A tryptophan on a strand of molybdopterin synthase catalytic subunit, from Bacteroidota, lies at the heart of our site. This protein is the target, and against it we have a 64-residue minibinder of three helices. The structures and binding outcomes are all predictions, with no affinity measurements behind them.

Here is the target: MGKHILVPGPINSSLIAEYLDRLSVNKSAGAHSVFLGQIRNDKIDDRTVEAIEYSAYDDMVEKEAARIKEIIKTAFSDVQDVVIIHSTGIVRSGELSLFVMVTAGHRDHATRACRQTLEMIKESYPVWKKELFDDDSHQWK

And the starting binder: NVERKRRKVDKMHRKVMKKLEKIPPEEGISYLKSIRDVAENSEGTISERLDKLYEKMEEVLKEI

Modelled complex:
């Protein structure tokens, strides 16, 4: 099983299905919580977001992902796995840029741990993003 | 003018990213977070926000 921390372009459904197809192997898991981050077609000052371009370095993302996973597994004793996959490059509105899946023994921790993982990603994940607008302008976020 | 400022920010961004690649990743994470905090939270006109972002990136370049 390859490590898919960063993928070029949008996260496609076949990659997600690859992760879901393996779930039945783990008979001690009682719940999986999944979050899909999608690029919205927002209007900002009469400009429409058509894509986001993501920049990241593998070693920075690997370090931060490992830190987050360790904290989550320590905070929730029945969390067994934390999957974090983020896009790099251009992801258009409507496409997916983030896939998070937390596997736990029970649903309470699966959902709570997934939420905490997302908050930590929002706070410190080392991915820089550039919003691309329909008028060919851009904005760093 | 806004477009000139945007081009200056883009150039500075490339410089910062090249430098961040060469330092320990935990330091890079911290510097990138500080720059992104300015990009996400600064207020004012587009021109003023570009100035603040440029200044923050310039500060980071001097430290690394």
């Amino acid at each position: 099983m390859g490590k898919h921390i960063l993928v070029p372009g949008p996260i496609n459904s076949s990659l997600i299905a690859e992760y879901l197809d393996r779930l039945s192997v783990n008979k001690s898991a009682g719940a999986h919580s999944v979050f899909l981050g999608q690029i919205r077609n927002d209007k900002i000052d009469d400009r429409t977001v058509e894509a986001i371009e993501y920049s990241a370095y593998d070693d920075m993302v690997e370090k931060e992902a490992a830190r987050i996973k360790e904290i989550i597994k320590t905070a929730f004793s029945d969390v067994q796995d934390v999957v974090i996959i983020h896009s790099t490059g251009i992801v258009r509105s409507g496409e997916l840029s983030l896939f998070v899946m937390v596997t736990a023994g029970h649903r309470d921790h699966a959902t709570r741990a997934c939420r905490q993982t997302l908050e930590m990603i929002k706070e410190s994940y080392p991915v820089w993003k550039k919003e691309l607008f329909d008028d060919d302008s851009h904005q760093w976020k | 003018n806004v477009e000139r400022k945007r081009r200056k920010v883009d150039k500075m961004h490339r410089k910062v990213m090249k430098k961040l690649e060469k330092i320990p990743p935990e330091e890079g994470i911290s510097y990138l977070k500080s720059i992104r905090d300015v990009a996400e939270n600064s207020e004012g006109t587009i021109s003023e926000r570009l100035d603040k972002l440029y200044e923050k990136m310039e500060e980071v370049l001097k430290e690394i």

That tryptophan is the target's Trp128, joined in the site by Trp140, Tyr57, Met60 and a loop running from Ser124 to Val127. We compare each candidate with the baseline, the best design so far, from which it is made. Replacements always refer to the binder.

## Candidate 1

We begin with L20R/L32M. Leu20, in helix 1, has no stable contact with the target, while Leu32, in helix 2, rests against the target's Met60, Pro126 and Trp128.

The pair is predicted to weaken binding greatly, and we keep the starting design. No reliable bound arrangement emerges. Methionine may fit the hydrophobic patch poorly, or arginine may bring charge too close to it; we cannot separate the two.

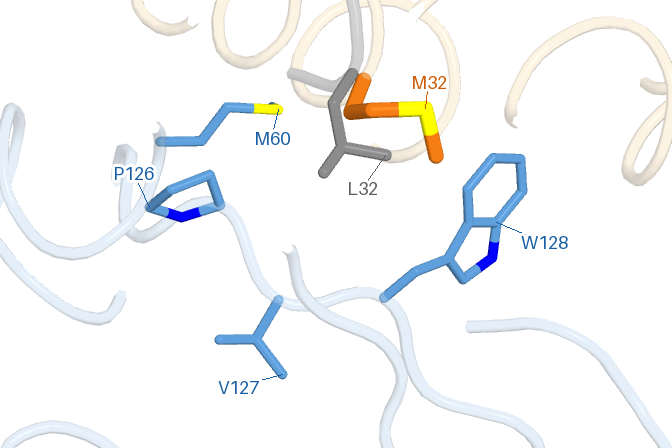
L32M overlaid on the earlier pose, with the old side chain gray, the new one orange, and target residues Met60, Pro126, Val127 and Trp128 blue. Dashes in these pictures mark polar contacts in a single prediction; a bond that most other predictions lack is treated as absent in the text.

## Candidate 2

P25M changes a proline early in helix 2 that touches the target's Asp59, Met60 and Lys63.

This candidate underperforms badly in silico and is dropped. Its placement on the target is uncertain. Perhaps the compact ring both shapes the start of the helix and fits where a longer chain cannot.

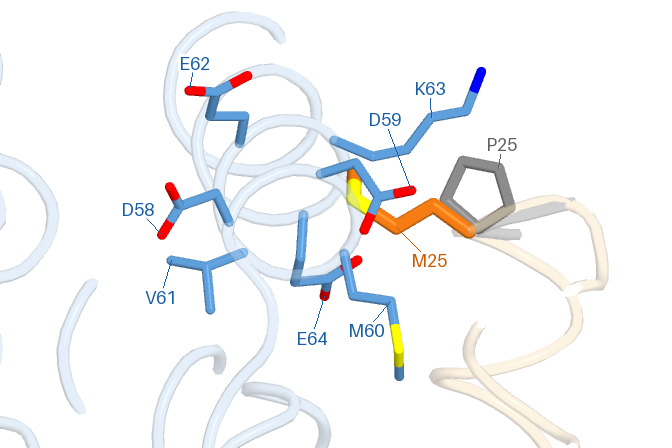
P25M overlaid on the earlier pose, beside target residues Asp59, Met60 and Lys63.

## Candidate 3

I29Y/R36D alters helix 2 twice. Ile29 sits among the target's Met60, Lys63, Glu64 and Pro126. Arg36 hydrogen-bonds to the target's Val127 backbone and leans on Trp128, close to the positive Lys129.

By the score, the result is far inferior, so the baseline stands. We get no trustworthy complex. Tyrosine could crowd its niche, and aspartate cannot donate arginine's hydrogen bond, so either might be responsible.

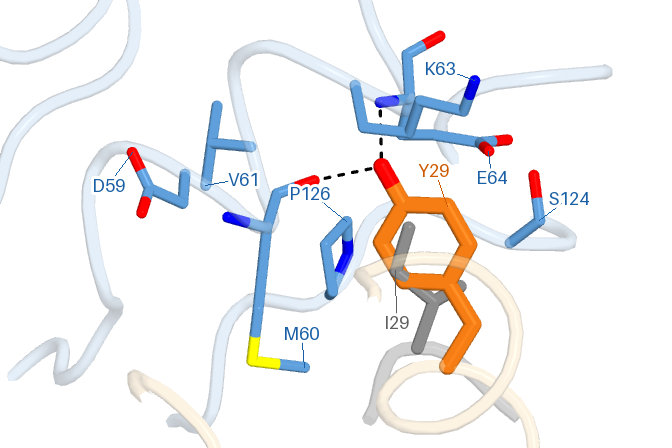
I29Y among target residues Met60, Lys63, Glu64 and Pro126.

## Candidate 4

With P25R, a positive side chain replaces the proline lying against the target's Asp59, Met60 and Lys63.

The replacement is predicted to be strongly deleterious, and proline stays. The binder cannot be placed reliably. Since methionine fares similarly, losing proline's shape seems a likelier cause than adding charge.

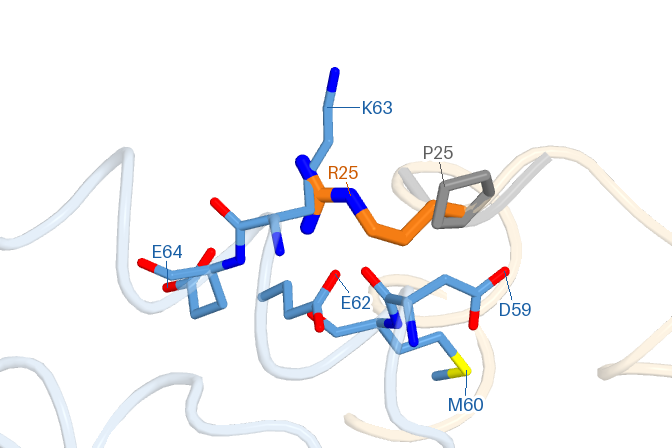
P25R superimposed on the earlier pose, near target residues Asp59, Met60 and Lys63.

## Candidate 5

Now take H13M/M17K, in helix 1. His13 touches the target's Trp128 and Trp140. Met17 contacts the target's Tyr57 and Trp128, and its backbone hydrogen-bonds to that tyrosine.

Together they are predicted to improve binding, and both enter the baseline. Met13 still meets both tryptophans. Lys17 lies against them too, keeps the backbone bond and adds a hydrogen bond to the target's Ser55. The binder's Leu20 also reaches Trp128, as its Met57 loses touch. Lysine plausibly offers a nonpolar stem to the rings and a polar tip to the serine, though Met13 may share the credit.

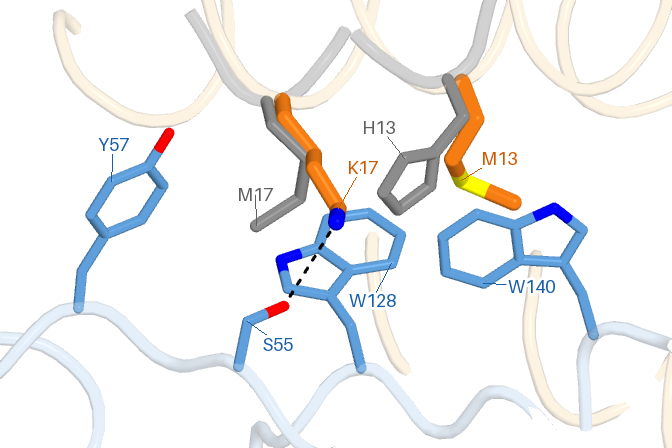
H13M/M17K with target residues Ser55, Tyr57, Trp128 and Trp140.

## Candidate 6

L32I/L53V exchanges two leucines. Leu32 covers the target's Met60, Pro126, Val127 and Trp128, and Leu53, in helix 3, only grazes the target's Trp140.

Binding is predicted to weaken sharply, and neither replacement is kept. There is no dependable pose to inspect. Both new residues branch close to the backbone, which may strain the helices or alter their packing.

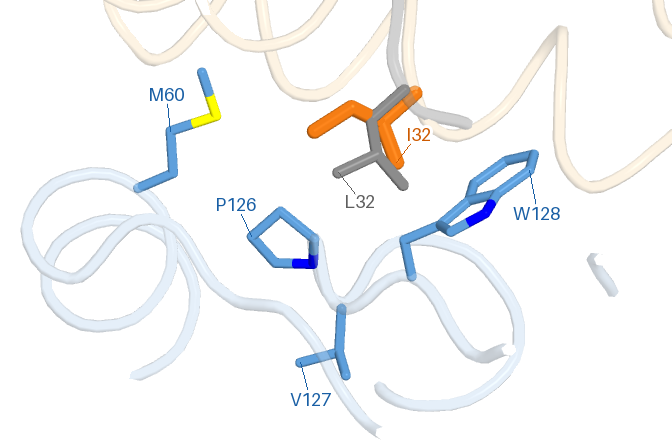
L32I beside target residues Met60, Pro126, Val127 and Trp128.

## Candidate 7

Next is M13R/E21H, in helix 1. Met13 contacts both target tryptophans, and Glu21 rests on the target's Tyr57.

The candidate underperforms in silico and is set aside. The binder adopts a different pose, where Arg13 has no lasting partner and His21 merely brushes the target from Tyr125 to Trp128, plus Trp140 and Lys141. With the whole arrangement shifted, we cannot single out either replacement.

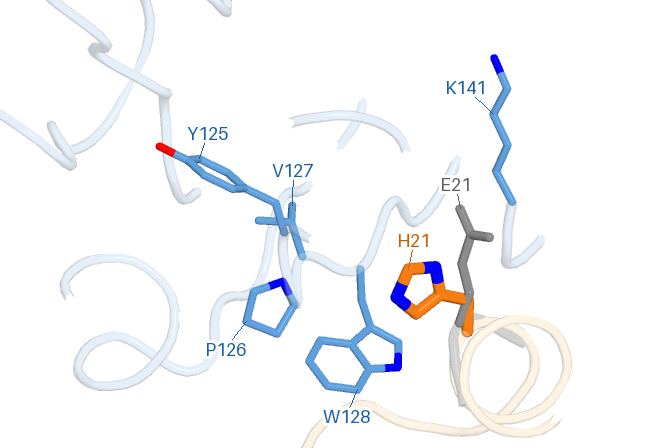
E21H, with the old binder overlaid on the new pose, near target residues Tyr125 to Trp128 and Lys141.

## Candidate 8

Consider R14E/I46R. Arg14, in helix 1, makes no persistent target contact; Ile46, in helix 3, touches the target's Asp45.

This combination is superior by the score and becomes the baseline. Glu14 stays off the interface, while Arg46 keeps the Asp45 contact despite the target's positive Arg47 nearby. The binder's Arg6 shifts its hydrogen bond from the backbone to the side chain of the target's His138, and its Arg36 bonds to the target's Val127 backbone. Arginine may suit the acidic neighbour, but the contacts do not clearly explain the gain.

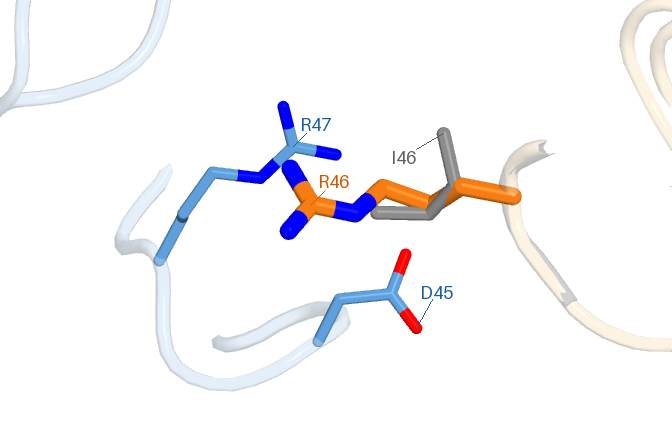
I46R with target residues Asp45 and Arg47.

## Candidate 9

K17D shortens the side chain and reverses its charge. Lys17 lies across both target tryptophans, bonding to the target's Ser55 and, through its own backbone, Tyr57.

The replacement is predicted to impair binding severely, so lysine remains. Asp17 hydrogen-bonds to Tyr57 but reaches neither the serine nor the rings. Methionine and lysine both touch Trp128 from here, which suggests that length matters, perhaps along with charge.

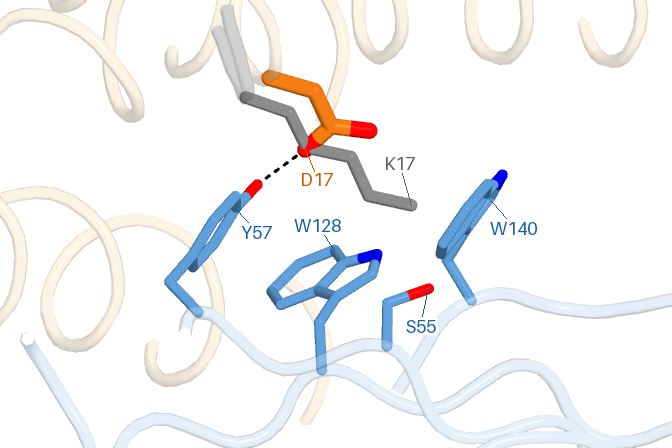
K17D with target residues Ser55, Tyr57, Trp128 and Trp140.

## Candidate 10

G28F puts a ring on helix 2, where glycine makes only glancing contact with the target's Met60.

In silico it underperforms by a wide margin, and we discard it. Phe28 meets the target's Tyr57, Met60 and Pro126, but the binder's Pro25, Glu26 and Ile29 lose their respective contacts with Asp59, Lys63 and Met60. The ring probably wedges the two helices apart.

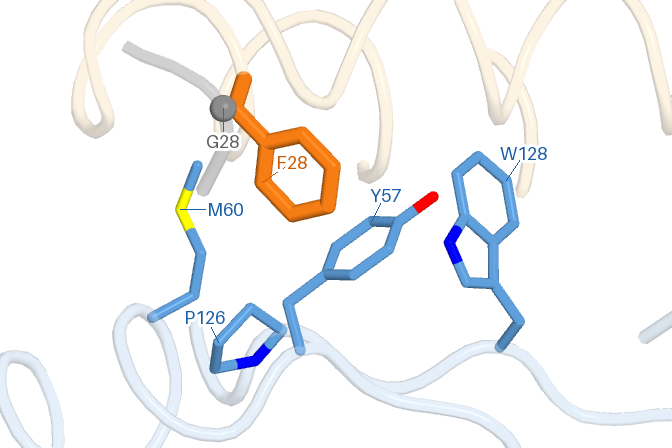
G28F among target residues Tyr57, Met60, Pro126 and Trp128.

## Candidate 11

L32Y puts a ring further along helix 2, where leucine contacts the target's Met60, Pro126, Val127 and Trp128.

This replacement is predicted to strengthen binding, and we carry it forward. Tyr32 lies along the target from Tyr125 to Trp128 and hydrogen-bonds to the backbone of Tyr125 and Val127. The binder's Arg36 moves from Val127 to the backbone of the target's Lys122 and Glu123, away from Lys129. Tyrosine likely suits this loop because its ring covers nonpolar surface while its hydroxyl satisfies exposed backbone groups.

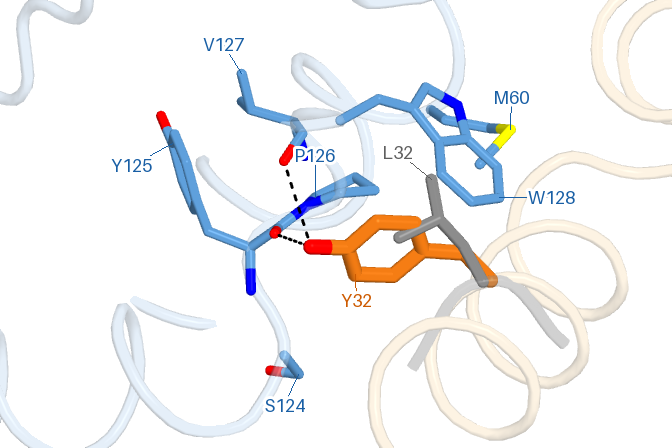
L32Y beside target residues Met60 and Ser124 to Trp128.

## Candidate 12

In M13R/R46Y, we change the methionine on both target tryptophans and the arginine that now rests against the target's Arg47.

The pair is predicted to be highly deleterious, leaving the baseline as it is. Arg13 still touches both rings and Tyr46 bonds to the target's His138 backbone, but the binder's Arg6 loses its bond to that histidine and its Lys17 leaves Trp140. Both candidates with Arg13 fall short, hinting that charge is unwelcome there, although neither tests it alone.

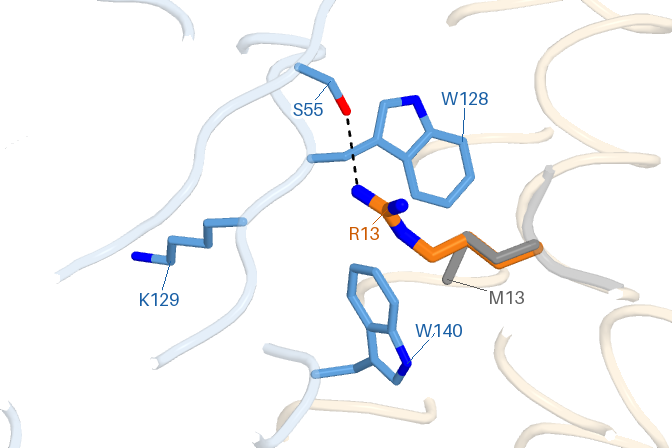
M13R with target residues Ser55, Trp128, Lys129 and Trp140.

## Candidate 13

G28A/E43K involves the glycine that skims the target's Met60 and a loop glutamate with no regular target partner.

The effect is predicted to be neutral, and we retain the baseline. Ala28 settles against Met60 as the binder's Pro25 loses that contact, and Lys43 remains unengaged. One small contact may simply offset another.

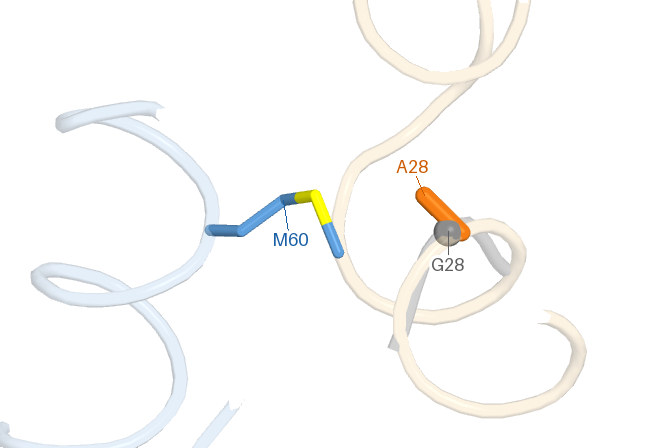
G28A next to target residue Met60.

## Candidate 14

E21R reverses a charge in helix 1, where Glu21 lies against the target's Tyr57 and bonds to it through the binder's backbone.

By the score this is inferior, so glutamate stays. Arg21 still touches the tyrosine, but the hydrogen bond is gone, which may account for the decline.

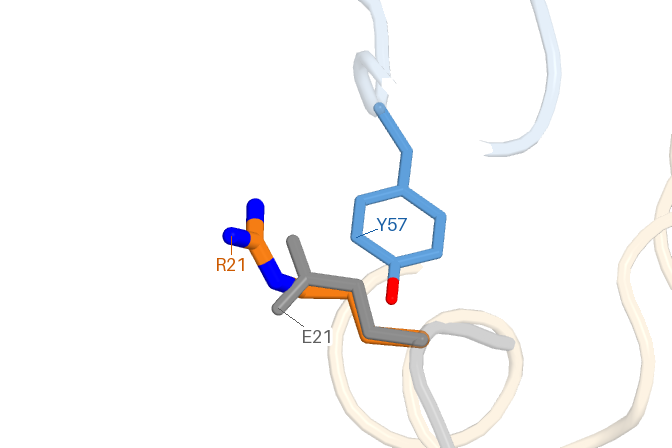
E21R next to target residue Tyr57.

## Candidate 15

R6A/Y32A trims two side chains. Arg6, in helix 1, touches and hydrogen-bonds to the target's His138. Tyr32 runs along the target from Tyr125 to Trp128, bonding to its backbone.

The changes are predicted to weaken binding greatly and are not adopted. Ala6 has no stable contact, and Ala32 keeps only Trp128. Lost packing and hydrogen bonds at both places probably contribute, in unknown proportions.

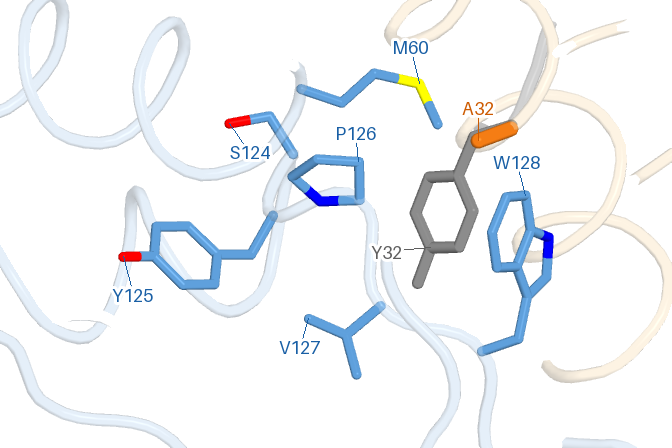
Y32A beside target residues Met60 and Ser124 to Trp128.

## Candidate 16

Then comes G28L/R49N. Gly28 scarcely meets the target's Met60. Arg49, in helix 3, forms a salt bridge with the target's Asp45 and a hydrogen bond with Gln139, near Arg47.

The candidate is far inferior by the score, and the baseline holds. Asn49 loses these partners. Leu28 contacts Met60, while the binder's Pro25 and Glu26 part from the target's Asp59 and Lys63. That echoes phenylalanine and suggests crowding, though losing Arg49 could matter as much.

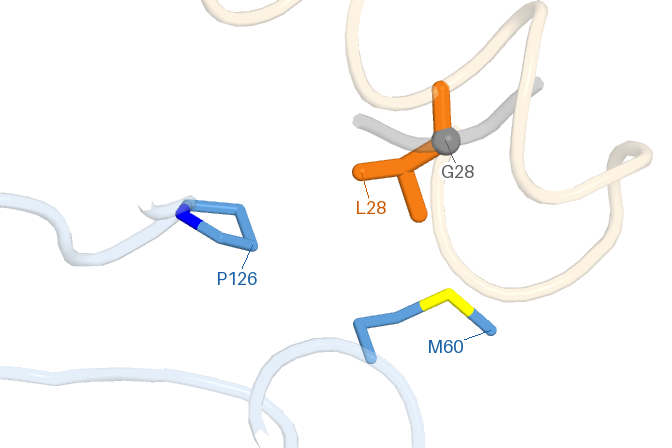
G28L with target residues Met60 and Pro126.

## Candidate 17

R36M/R46T replaces two arginines. Arg36 bonds to the backbone of the target's Lys122 and Glu123, and Arg46 sits against the target's similarly charged Arg47.

This pair is predicted to impair binding, so both arginines stay. Met36 touches the target's Trp128 and Lys141, Thr46 has no consistent contact, and the binder's Arg49 loses its salt bridge. The lost polar interactions seem to outweigh any relief from repulsion.

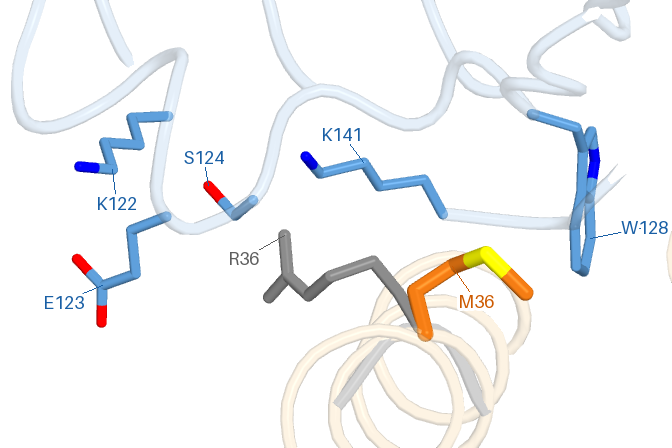
R36M with target residues Lys122, Glu123, Trp128 and Lys141.

## The resulting design and its target

The best design is candidate 11, which carries H13M/R14E/M17K/L32Y/I46R. It is far superior to the start by the score, and its interface is modelled with confidence.

Its sequence is: NVERKRRKVDKMMEKVKKKLEKIPPEEGISYYKSIRDVAENSEGTRSERLDKLYEKMEEVLKEI

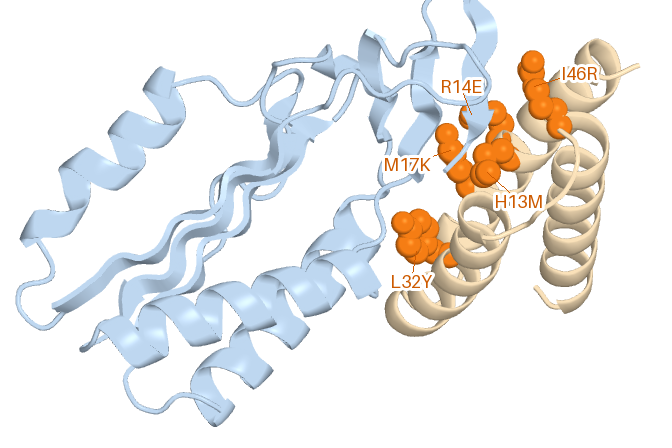
The whole final complex, with the target pale blue, the binder pale orange and side chains that differ from the start as orange spheres.

So what does this target want? The predictions favor long side chains with nonpolar stretches over its Trp128 and Trp140, supplied by the binder's Met13 and Lys17, the lysine also reaching the target's Ser55. At binder position 32 they favor tyrosine, which both covers the target loop and bonds to its backbone. That is the only gain traced to a single replacement.

Around this core, they favor keeping the binder's Glu21 against the target's Tyr57, proline at 25, and glycine or alanine at 28. Paired replacements give less direct support to the binder's Ile29 and its hydrogen-bonding arginines at 6, 36 and 49.

They disfavor aspartate at 17, arginine at 21, long chains at 25 and bulk at 28, and more tentatively arginine at 13. In these models, a larger side chain is a poor trade when it pushes the start of helix 2 off the target.